User: The target is a HIT domain-containing protein from an Actinomycetes bacterium.

Target sequence: MPSEPEDCLFCGLVADGDHVASADGFVAIRDINPLSDTHLLVLPERHVDTFKDIDAFPDEEAGRMLRFVAETARAVGLEDYRVLVNVGAGAGQTIFHLHWHVLGGRVDAGRVATALADVKG

Starting nanobody, numbered sequentially along the chain: DVQLVESGGGLVQPGGSLRLSCAASGRTSSIYFMGWFRQAPGKAREFVVAITKTGFILDAVSLEGRFTISRDNAKNTVYLQINSLRPEDTAVYYCASSDSGDFINLRGSKPYDYWGQGTLVTVSS

Folding the sequences together gives this model.
């Protein structure tokens, strides 16, 4: 039962955190270790571990999630931005609650290169 | 044209709560989003929260979730619930709206076409 683990940091932030944006079923929060001038994390309120588990979402909810990512970027003033998701520990996912990275403004190329580098282990 | 009228301001104690209303009239079917701004004495006007007609909400993170926007579509009214009031929340609160879904930054004042005259909230120290 992966939907509500008591140890999930992001489930806690969904419940208690300061949200930059929200809609029914979704929140956006600030990344505490930003890779760029604007770095948001967009996540469903429902706990789903990874993008591999996307079929846990009904089609309408999945579509609203994608639209919420785009609307959040627009609402905070991003014209051009990067959207990415790390899928699994081997690809750098460290918190197992599905979340999208929205990166805008000046990007710290060294930190992005490190984040995209092959994660050994 | 759209007319916006704020109400619900007043004097409150620290730690208290207050609910502001913004009633829209005129061409209200064209409204795409509404928001709240505030201006404390001697300070620049700052963004508080906005809501679109589809229910998307943008918050000012610095307000720590104490400000909640909601909407009654039947009455063309948005509400601002302010909880855990602090002296630094003392300000004139302005409601604003826009007809355009072609916005870029809801936190700035440029996308908002219509503004109310404001309602004063005073939090006693």
């Amino acid at each position: 039962m992966p939907s509500e683990p008591e140890d999930c940091l992001f489930c806690g932030l969904v419940a208690d955190g300061d949200h930059v944006a929200s809609a029914d079923g979704f929140v956006a929060i600030r990344d505490i270790n930003p890779l760029s001038d604007t770095h948001l994390l967009v996540l469903p309120e429902r706990h789903v571990d990874t993008f591999k588990d996307i079929d846990a979402f009904p089609d309408e909810e999945a579509g609203r999630m994608l639209r919420f990512v785009a609307e959040t970027a627009r609402a905070v003033g991003l014209e051009d931005y990067r959207v990415l998701v790390n899928v699994g520990a081997g690809a750098g996912q460290t918190i197992f609650h599905l979340h999208w990275h929205v990166l805008g403004g000046r990007v710290d190329a060294g930190r992005v290169a490190t984040a995209l580098a092959d994660v050994k282990g | 044209d759209v007319q916006l009228v704020e109400s619900g301001g007043g004097l409150v104690q620290p730690g208290g709560s207050l609910r502001l209303s913004c009633a829209a009239s005129g061409r209200t079917s064209s409204i795409y989003f509404m928001g709240w701004f505030r201006q404390a004495p001697g300070k620049a006007r700052e963004f508080v929260v906005a809501i679109t007609k589809t229910g998307f909400i943008l918050d000012a993170v610095s307000l720590e979730g104490r400000f909640t926007i909601s909407r009654d579509n039947a009455k063309n009214t948005v509400y601002l619930q302010i909880n855990s009031l602090r002296p630094e929340d003392t300000a004139v609160y302005y409601c604003a709206s826009s007809d355009s879904g072609d916005f870029i930054n809801l936190r700035g004042s440029k996308p908002y076409d219509y503004w109310g005259q404001g309602t004063l909230v005073t939090v006693s120290s």

Model: All structures and binding outcomes here are computer predictions, not measurements.

User: What happens with leucine 58 to asparagine and aspartate 59 to valine, both in the binder's CDR2?

Model: The pair is predicted to be strongly deleterious. In the parent sequence, Leu58 packs against the target's Val20 and Ala75, while Asp59 forms a backbone-to-backbone hydrogen bond with Val20. The variant has no reliable pose. Polar asparagine plausibly suits that nonpolar patch poorly, though either substitution could be responsible.

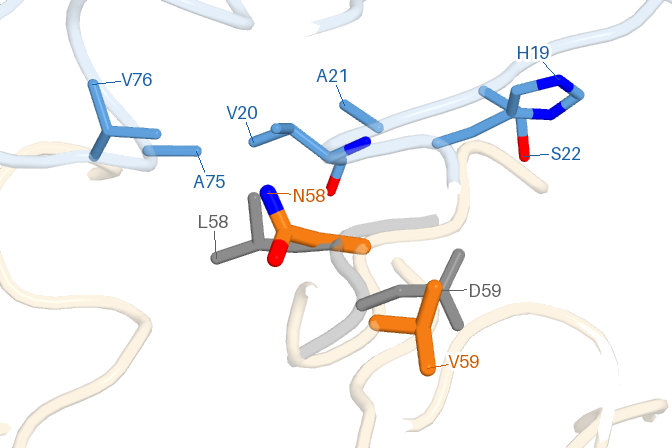
Leucine 58 to asparagine and aspartate 59 to valine, overlaid on the earlier pose near the target's Val20 and Ala75, with old side chains gray, new ones orange and target residues blue. Throughout, dashed lines are the polar contacts of just the one model drawn; the text goes by what most predictions agree on, which may be fewer bonds.

User: What about phenylalanine 56 to leucine in CDR2, with phenylalanine 103 to glutamate in CDR3?

Model: Together they are predicted to be highly deleterious, and the binder cannot be placed with confidence. Phe56 normally nestles among the target's Ala21, Phe68, Glu71, Thr72 and Ala75, and Phe103 rests on Arg74 and Ala75. Leucine may underfill the first site, while glutamate could be repelled by nearby Glu71.

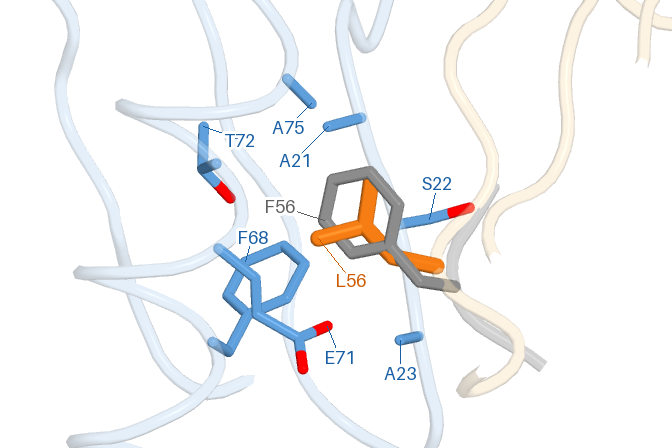
Phenylalanine 56 to leucine, with the target's Ala21, Phe68, Glu71, Thr72 and Ala75.

User: And leucine 58 to valine alone?

Model: Even this conservative substitution is predicted to be strongly deleterious. No dependable pose remains. Valine is hydrophobic but shorter, so it probably cannot bridge the target's Val20 and Ala75 as leucine does. With the asparagine trial, this suggests that the position needs both reach and nonpolar character.

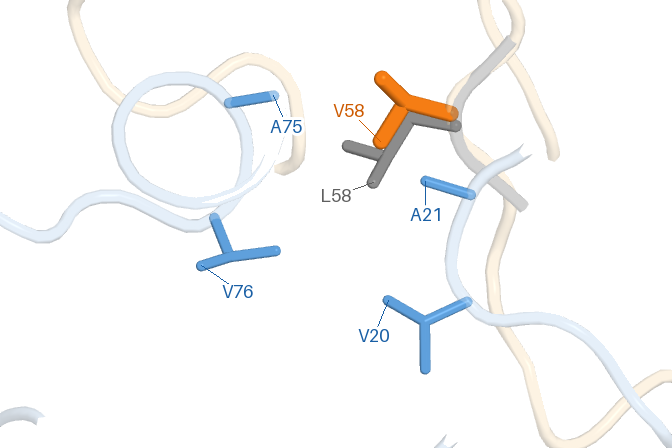
Leucine 58 to valine, overlaid on the earlier pose beside the target's Val20 and Ala75.

User: How does threonine 52 to glutamine, in CDR2, fare?

Model: It is predicted to be severely deleterious. Thr52 only grazes the target's Glu71, yet the variant has no trustworthy pose. So slight a contact does not explain the result, though threonine might help shape the loop.

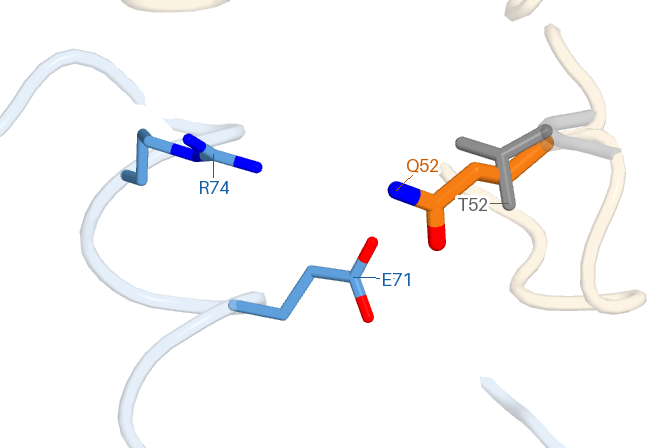
Threonine 52 to glutamine, overlaid on the earlier pose near the target's Glu71 and Arg74.

User: What of phenylalanine 103 to tyrosine with arginine 107 to glycine, both in CDR3?

Model: This combination is predicted to be strongly deleterious. In the parent sequence, Phe103 lies against the target's Arg74 and Ala75, and Arg107 packs on Val76 and hydrogen-bonds to its backbone. The variant's placement is uncertain. Tyrosine keeps the ring, whereas glycine removes a side chain and adds flexibility, making it the likelier cause.

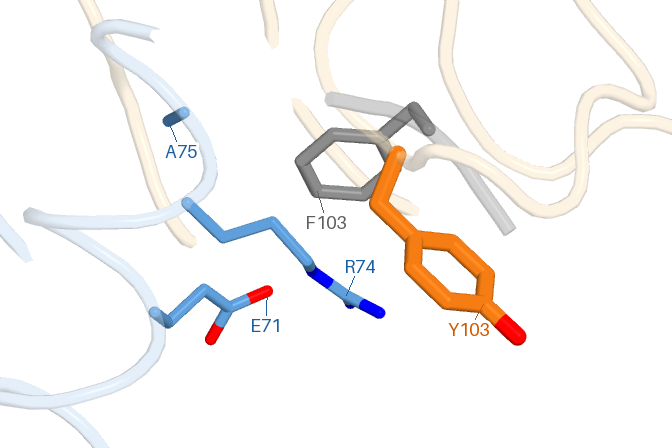
Phenylalanine 103 to tyrosine, overlaid on the earlier pose by the target's Glu71, Arg74 and Ala75.

User: Suppose phenylalanine 103 to tyrosine comes with aspartate 59 to tryptophan instead?

Model: That pairing is predicted to be beneficial, and it becomes the parent sequence. Tyr103 keeps the packing on the target's Arg74 and Ala75 and adds hydrogen bonds to Glu71 and, through backbone, to Arg74. Its hydroxyl is a natural partner for a carboxylate. Trp59 preserves the backbone bond to Val20, although the binder's Val61 stops packing there. Neither substitution can take sole credit, but the result strengthens the suspicion that glycine caused the previous loss.

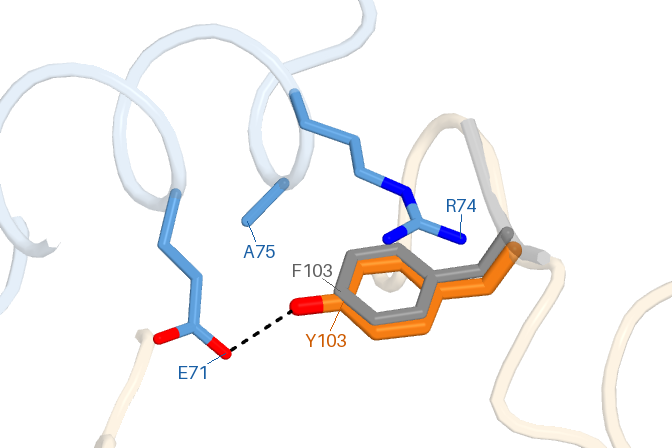
Phenylalanine 103 to tyrosine, with the target's Glu71, Arg74 and Ala75.

User: What about isoleucine 57 to tryptophan in CDR2 and isoleucine 104 to threonine in CDR3?

Model: The effect is predicted to be strongly deleterious. Trp57 retains the backbone hydrogen bond with the target's Ser22 and even adds packing against it. However, Ile104 sat against Gly77, and Thr104 merely brushes Arg74. A smaller, polar residue may cover that loop poorly, though the bulky tryptophan could also be at fault.

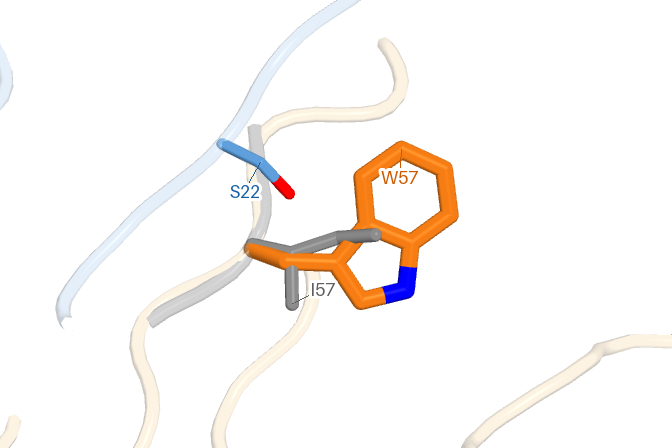
Isoleucine 57 to tryptophan, beside the target's Ser22.

User: And asparagine 105 to isoleucine, in CDR3?

Model: On its own, it is predicted to be highly deleterious. Asn105 makes a backbone-to-backbone hydrogen bond with the target's Arg74 and packs on Gly77, whereas Ile105 holds no consistent contact. Asparagine tolerates backbone angles that branched isoleucine resists, so the loop may lose the shape this bond requires.

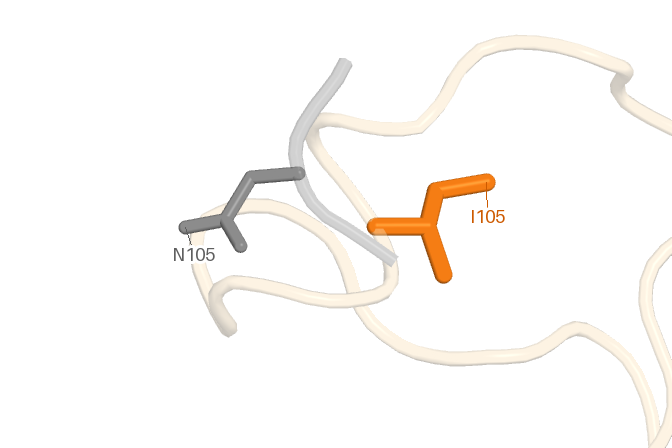
Asparagine 105 to isoleucine, with the earlier binder overlaid on the new pose.

User: What comes of phenylalanine 56 to lysine with tyrosine 103 to tryptophan?

Model: They are predicted to be severely deleterious, leaving no credible pose. Lysine puts a charge where Phe56 packed against the target's Phe68 and its neighbors. Tryptophan is bulkier than Tyr103 and lacks the hydroxyl suited to Glu71. Either could account for the loss.

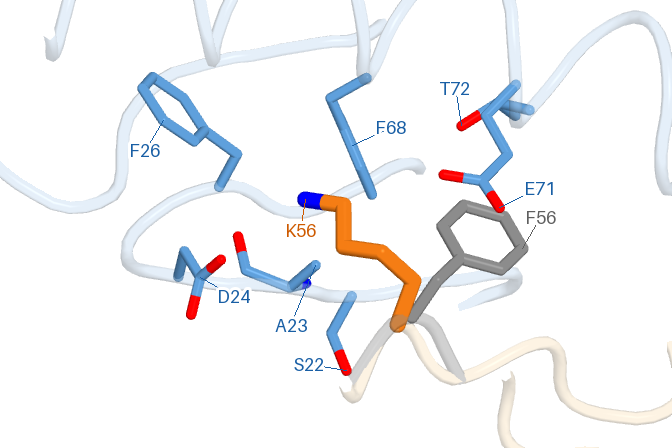
Phenylalanine 56 to lysine, overlaid on the earlier pose near the target's Phe68, Glu71 and Thr72.

User: How about isoleucine 104 to tyrosine and arginine 107 to isoleucine?

Model: These are predicted to be neutral, so the parent sequence stays. Tyr104 trades packing on the target's Gly77 for packing on Glu79. Arg107 by now touches Ala75 and Val76 only lightly, and Ile107 does the same, suggesting that the positive charge is dispensable.

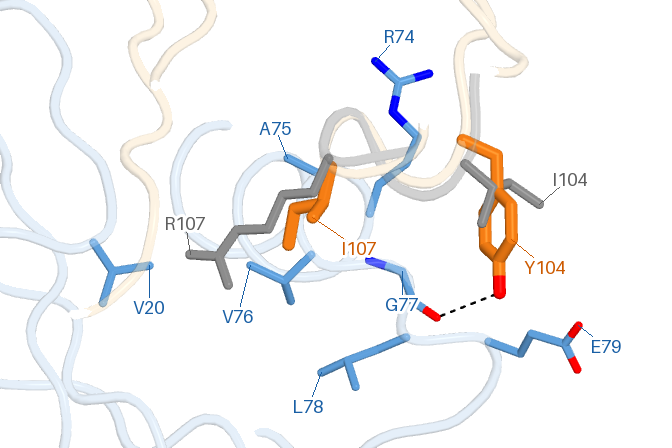
Isoleucine 104 to tyrosine and arginine 107 to isoleucine, with the target's Ala75, Val76, Gly77 and Glu79.

User: And isoleucine 104 to tyrosine with glycine 55 to isoleucine, in CDR2?

Model: Again the result is predicted to be neutral, and neither substitution is kept. Ile55, like the glycine, just skims the target's Ser22 and Ala23. Tyr104 replaces the packing on Gly77 with glancing contacts to Arg74, Gly77 and Leu78. The ring seems tolerated without settling into one position.

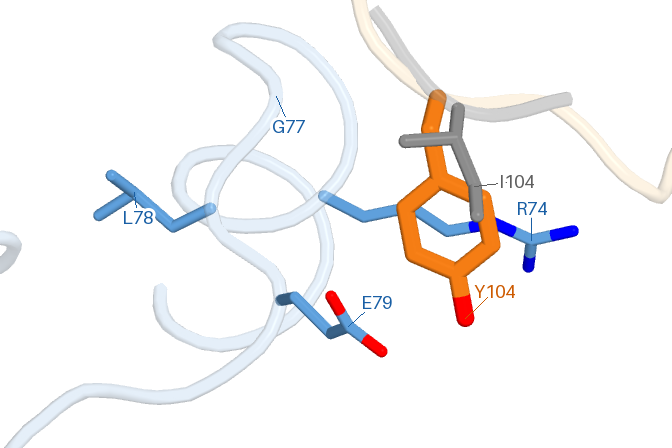
Isoleucine 104 to tyrosine, with the target's Arg74, Gly77, Leu78 and Glu79.

User: What about isoleucine 57 to threonine with leucine 106 to valine, in CDR3?

Model: A strongly deleterious effect is predicted, with no convincing pose. In the parent sequence, Ile57 pairs backbone to backbone with the target's Ser22, and Leu106 does so with Ala75 while also packing against it. Both replacements are smaller and may support those bonds less well, but their effects cannot be separated.

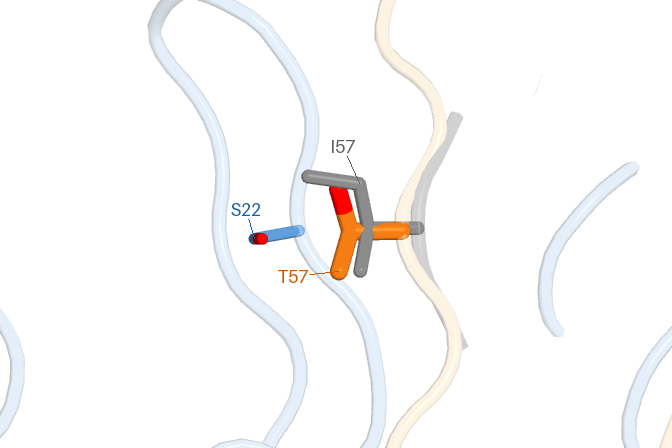
Isoleucine 57 to threonine, beside the target's Ser22.

User: What does isoleucine 104 to phenylalanine do alone?

Model: It is predicted to be beneficial and is carried forward. Where isoleucine packed only on the target's Gly77, Phe104 spreads across Arg74, Gly77 and Glu79. Glycine leaves backbone exposed, which a flat ring can cover well. Tyrosine's hydroxyl may hinder that fit, although both tyrosine trials included another substitution.

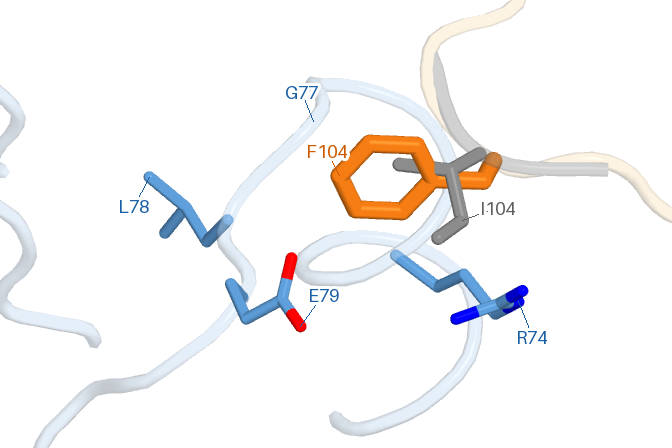
Isoleucine 104 to phenylalanine, with the target's Arg74, Gly77, Leu78 and Glu79.

User: What about isoleucine 57 to tyrosine with tyrosine 103 to threonine?

Model: This trial is predicted to be strongly deleterious. Tyr57 keeps the backbone bond to the target's Ser22, and the binder's Val61 gains packing on Arg30. But Tyr103 packed against Glu71, while Thr103 makes only faint contact with Arg74 and Ala75. Losing that ring's reach is a plausible cause, though Tyr57 may contribute.

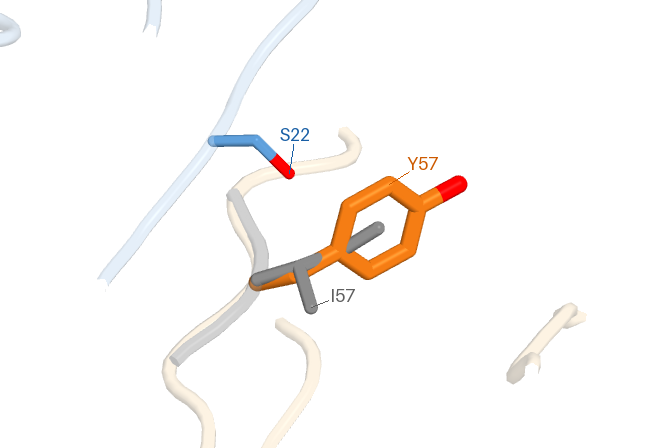
Isoleucine 57 to tyrosine, beside the target's Ser22.

User: And arginine 107 to tyrosine with glycine 108 to aspartate, in CDR3?

Model: The pair is predicted to be beneficial, and both enter the parent sequence. Tyr107 packs on the target's Val76, which arginine only brushed. Asp108, like the glycine, makes no lasting contact. The binder's Gly101 and Tyr103 gain backbone hydrogen bonds to Arg74, while Asp102 loses its salt bridge to that residue and Phe104 its packing on it. An aromatic ring suits nonpolar Val76, but aspartate could also help by shaping the loop.

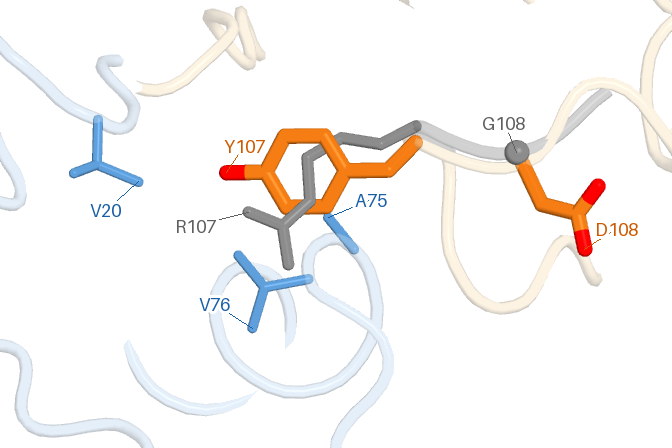
Arginine 107 to tyrosine and glycine 108 to aspartate, near the target's Val20, Ala75 and Val76.

User: Which design is best overall?

Model: The best carries Trp59, Tyr103, Phe104, Tyr107 and Asp108. It is predicted to bind far better than the starting nanobody, with a confidently modelled interface.

Final sequence: DVQLVESGGGLVQPGGSLRLSCAASGRTSSIYFMGWFRQAPGKAREFVVAITKTGFILWAVSLEGRFTISRDNAKNTVYLQINSLRPEDTAVYYCASSDSGDYFNLYDSKPYDYWGQGTLVTVSS

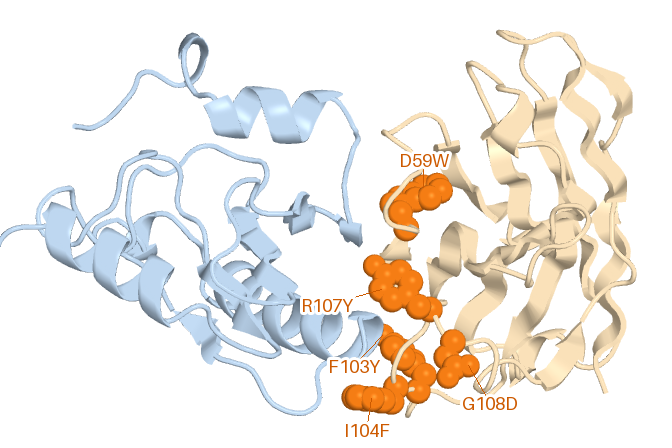
The whole final complex, with the target pale blue, the binder pale orange and side chains that differ from the start as orange spheres.

User: What does this target want from a binder?

Model: The predictions favor backbone hydrogen bonds surrounded by well-fitted hydrophobic and aromatic side chains. In CDR2, Ile57 and Trp59 pair with the target's strand at Ser22 and Val20. Between strand and helix, a large nonpolar ring at 56 lies against Phe68 and its neighbors, and a full-length leucine at 58 spans Val20 and Ala75.

In CDR3, Asn105 and Leu106 bond to the backbone of the target's Arg74 and Ala75. The favored side chains around them are tyrosine at 103 for Glu71, phenylalanine at 104 over the loop from Gly77 to Glu79, and tyrosine at 107 against Val76. Of these three, only Phe104 is tested alone.

The clearest substitutions to avoid are valine at 58, glutamine at 52 and isoleucine at 105. Paired trials also argue, less directly, against replacing Phe56 or Ile57, shortening Leu106, putting glutamate, threonine or tryptophan at 103, or using threonine at 104 or glycine at 107.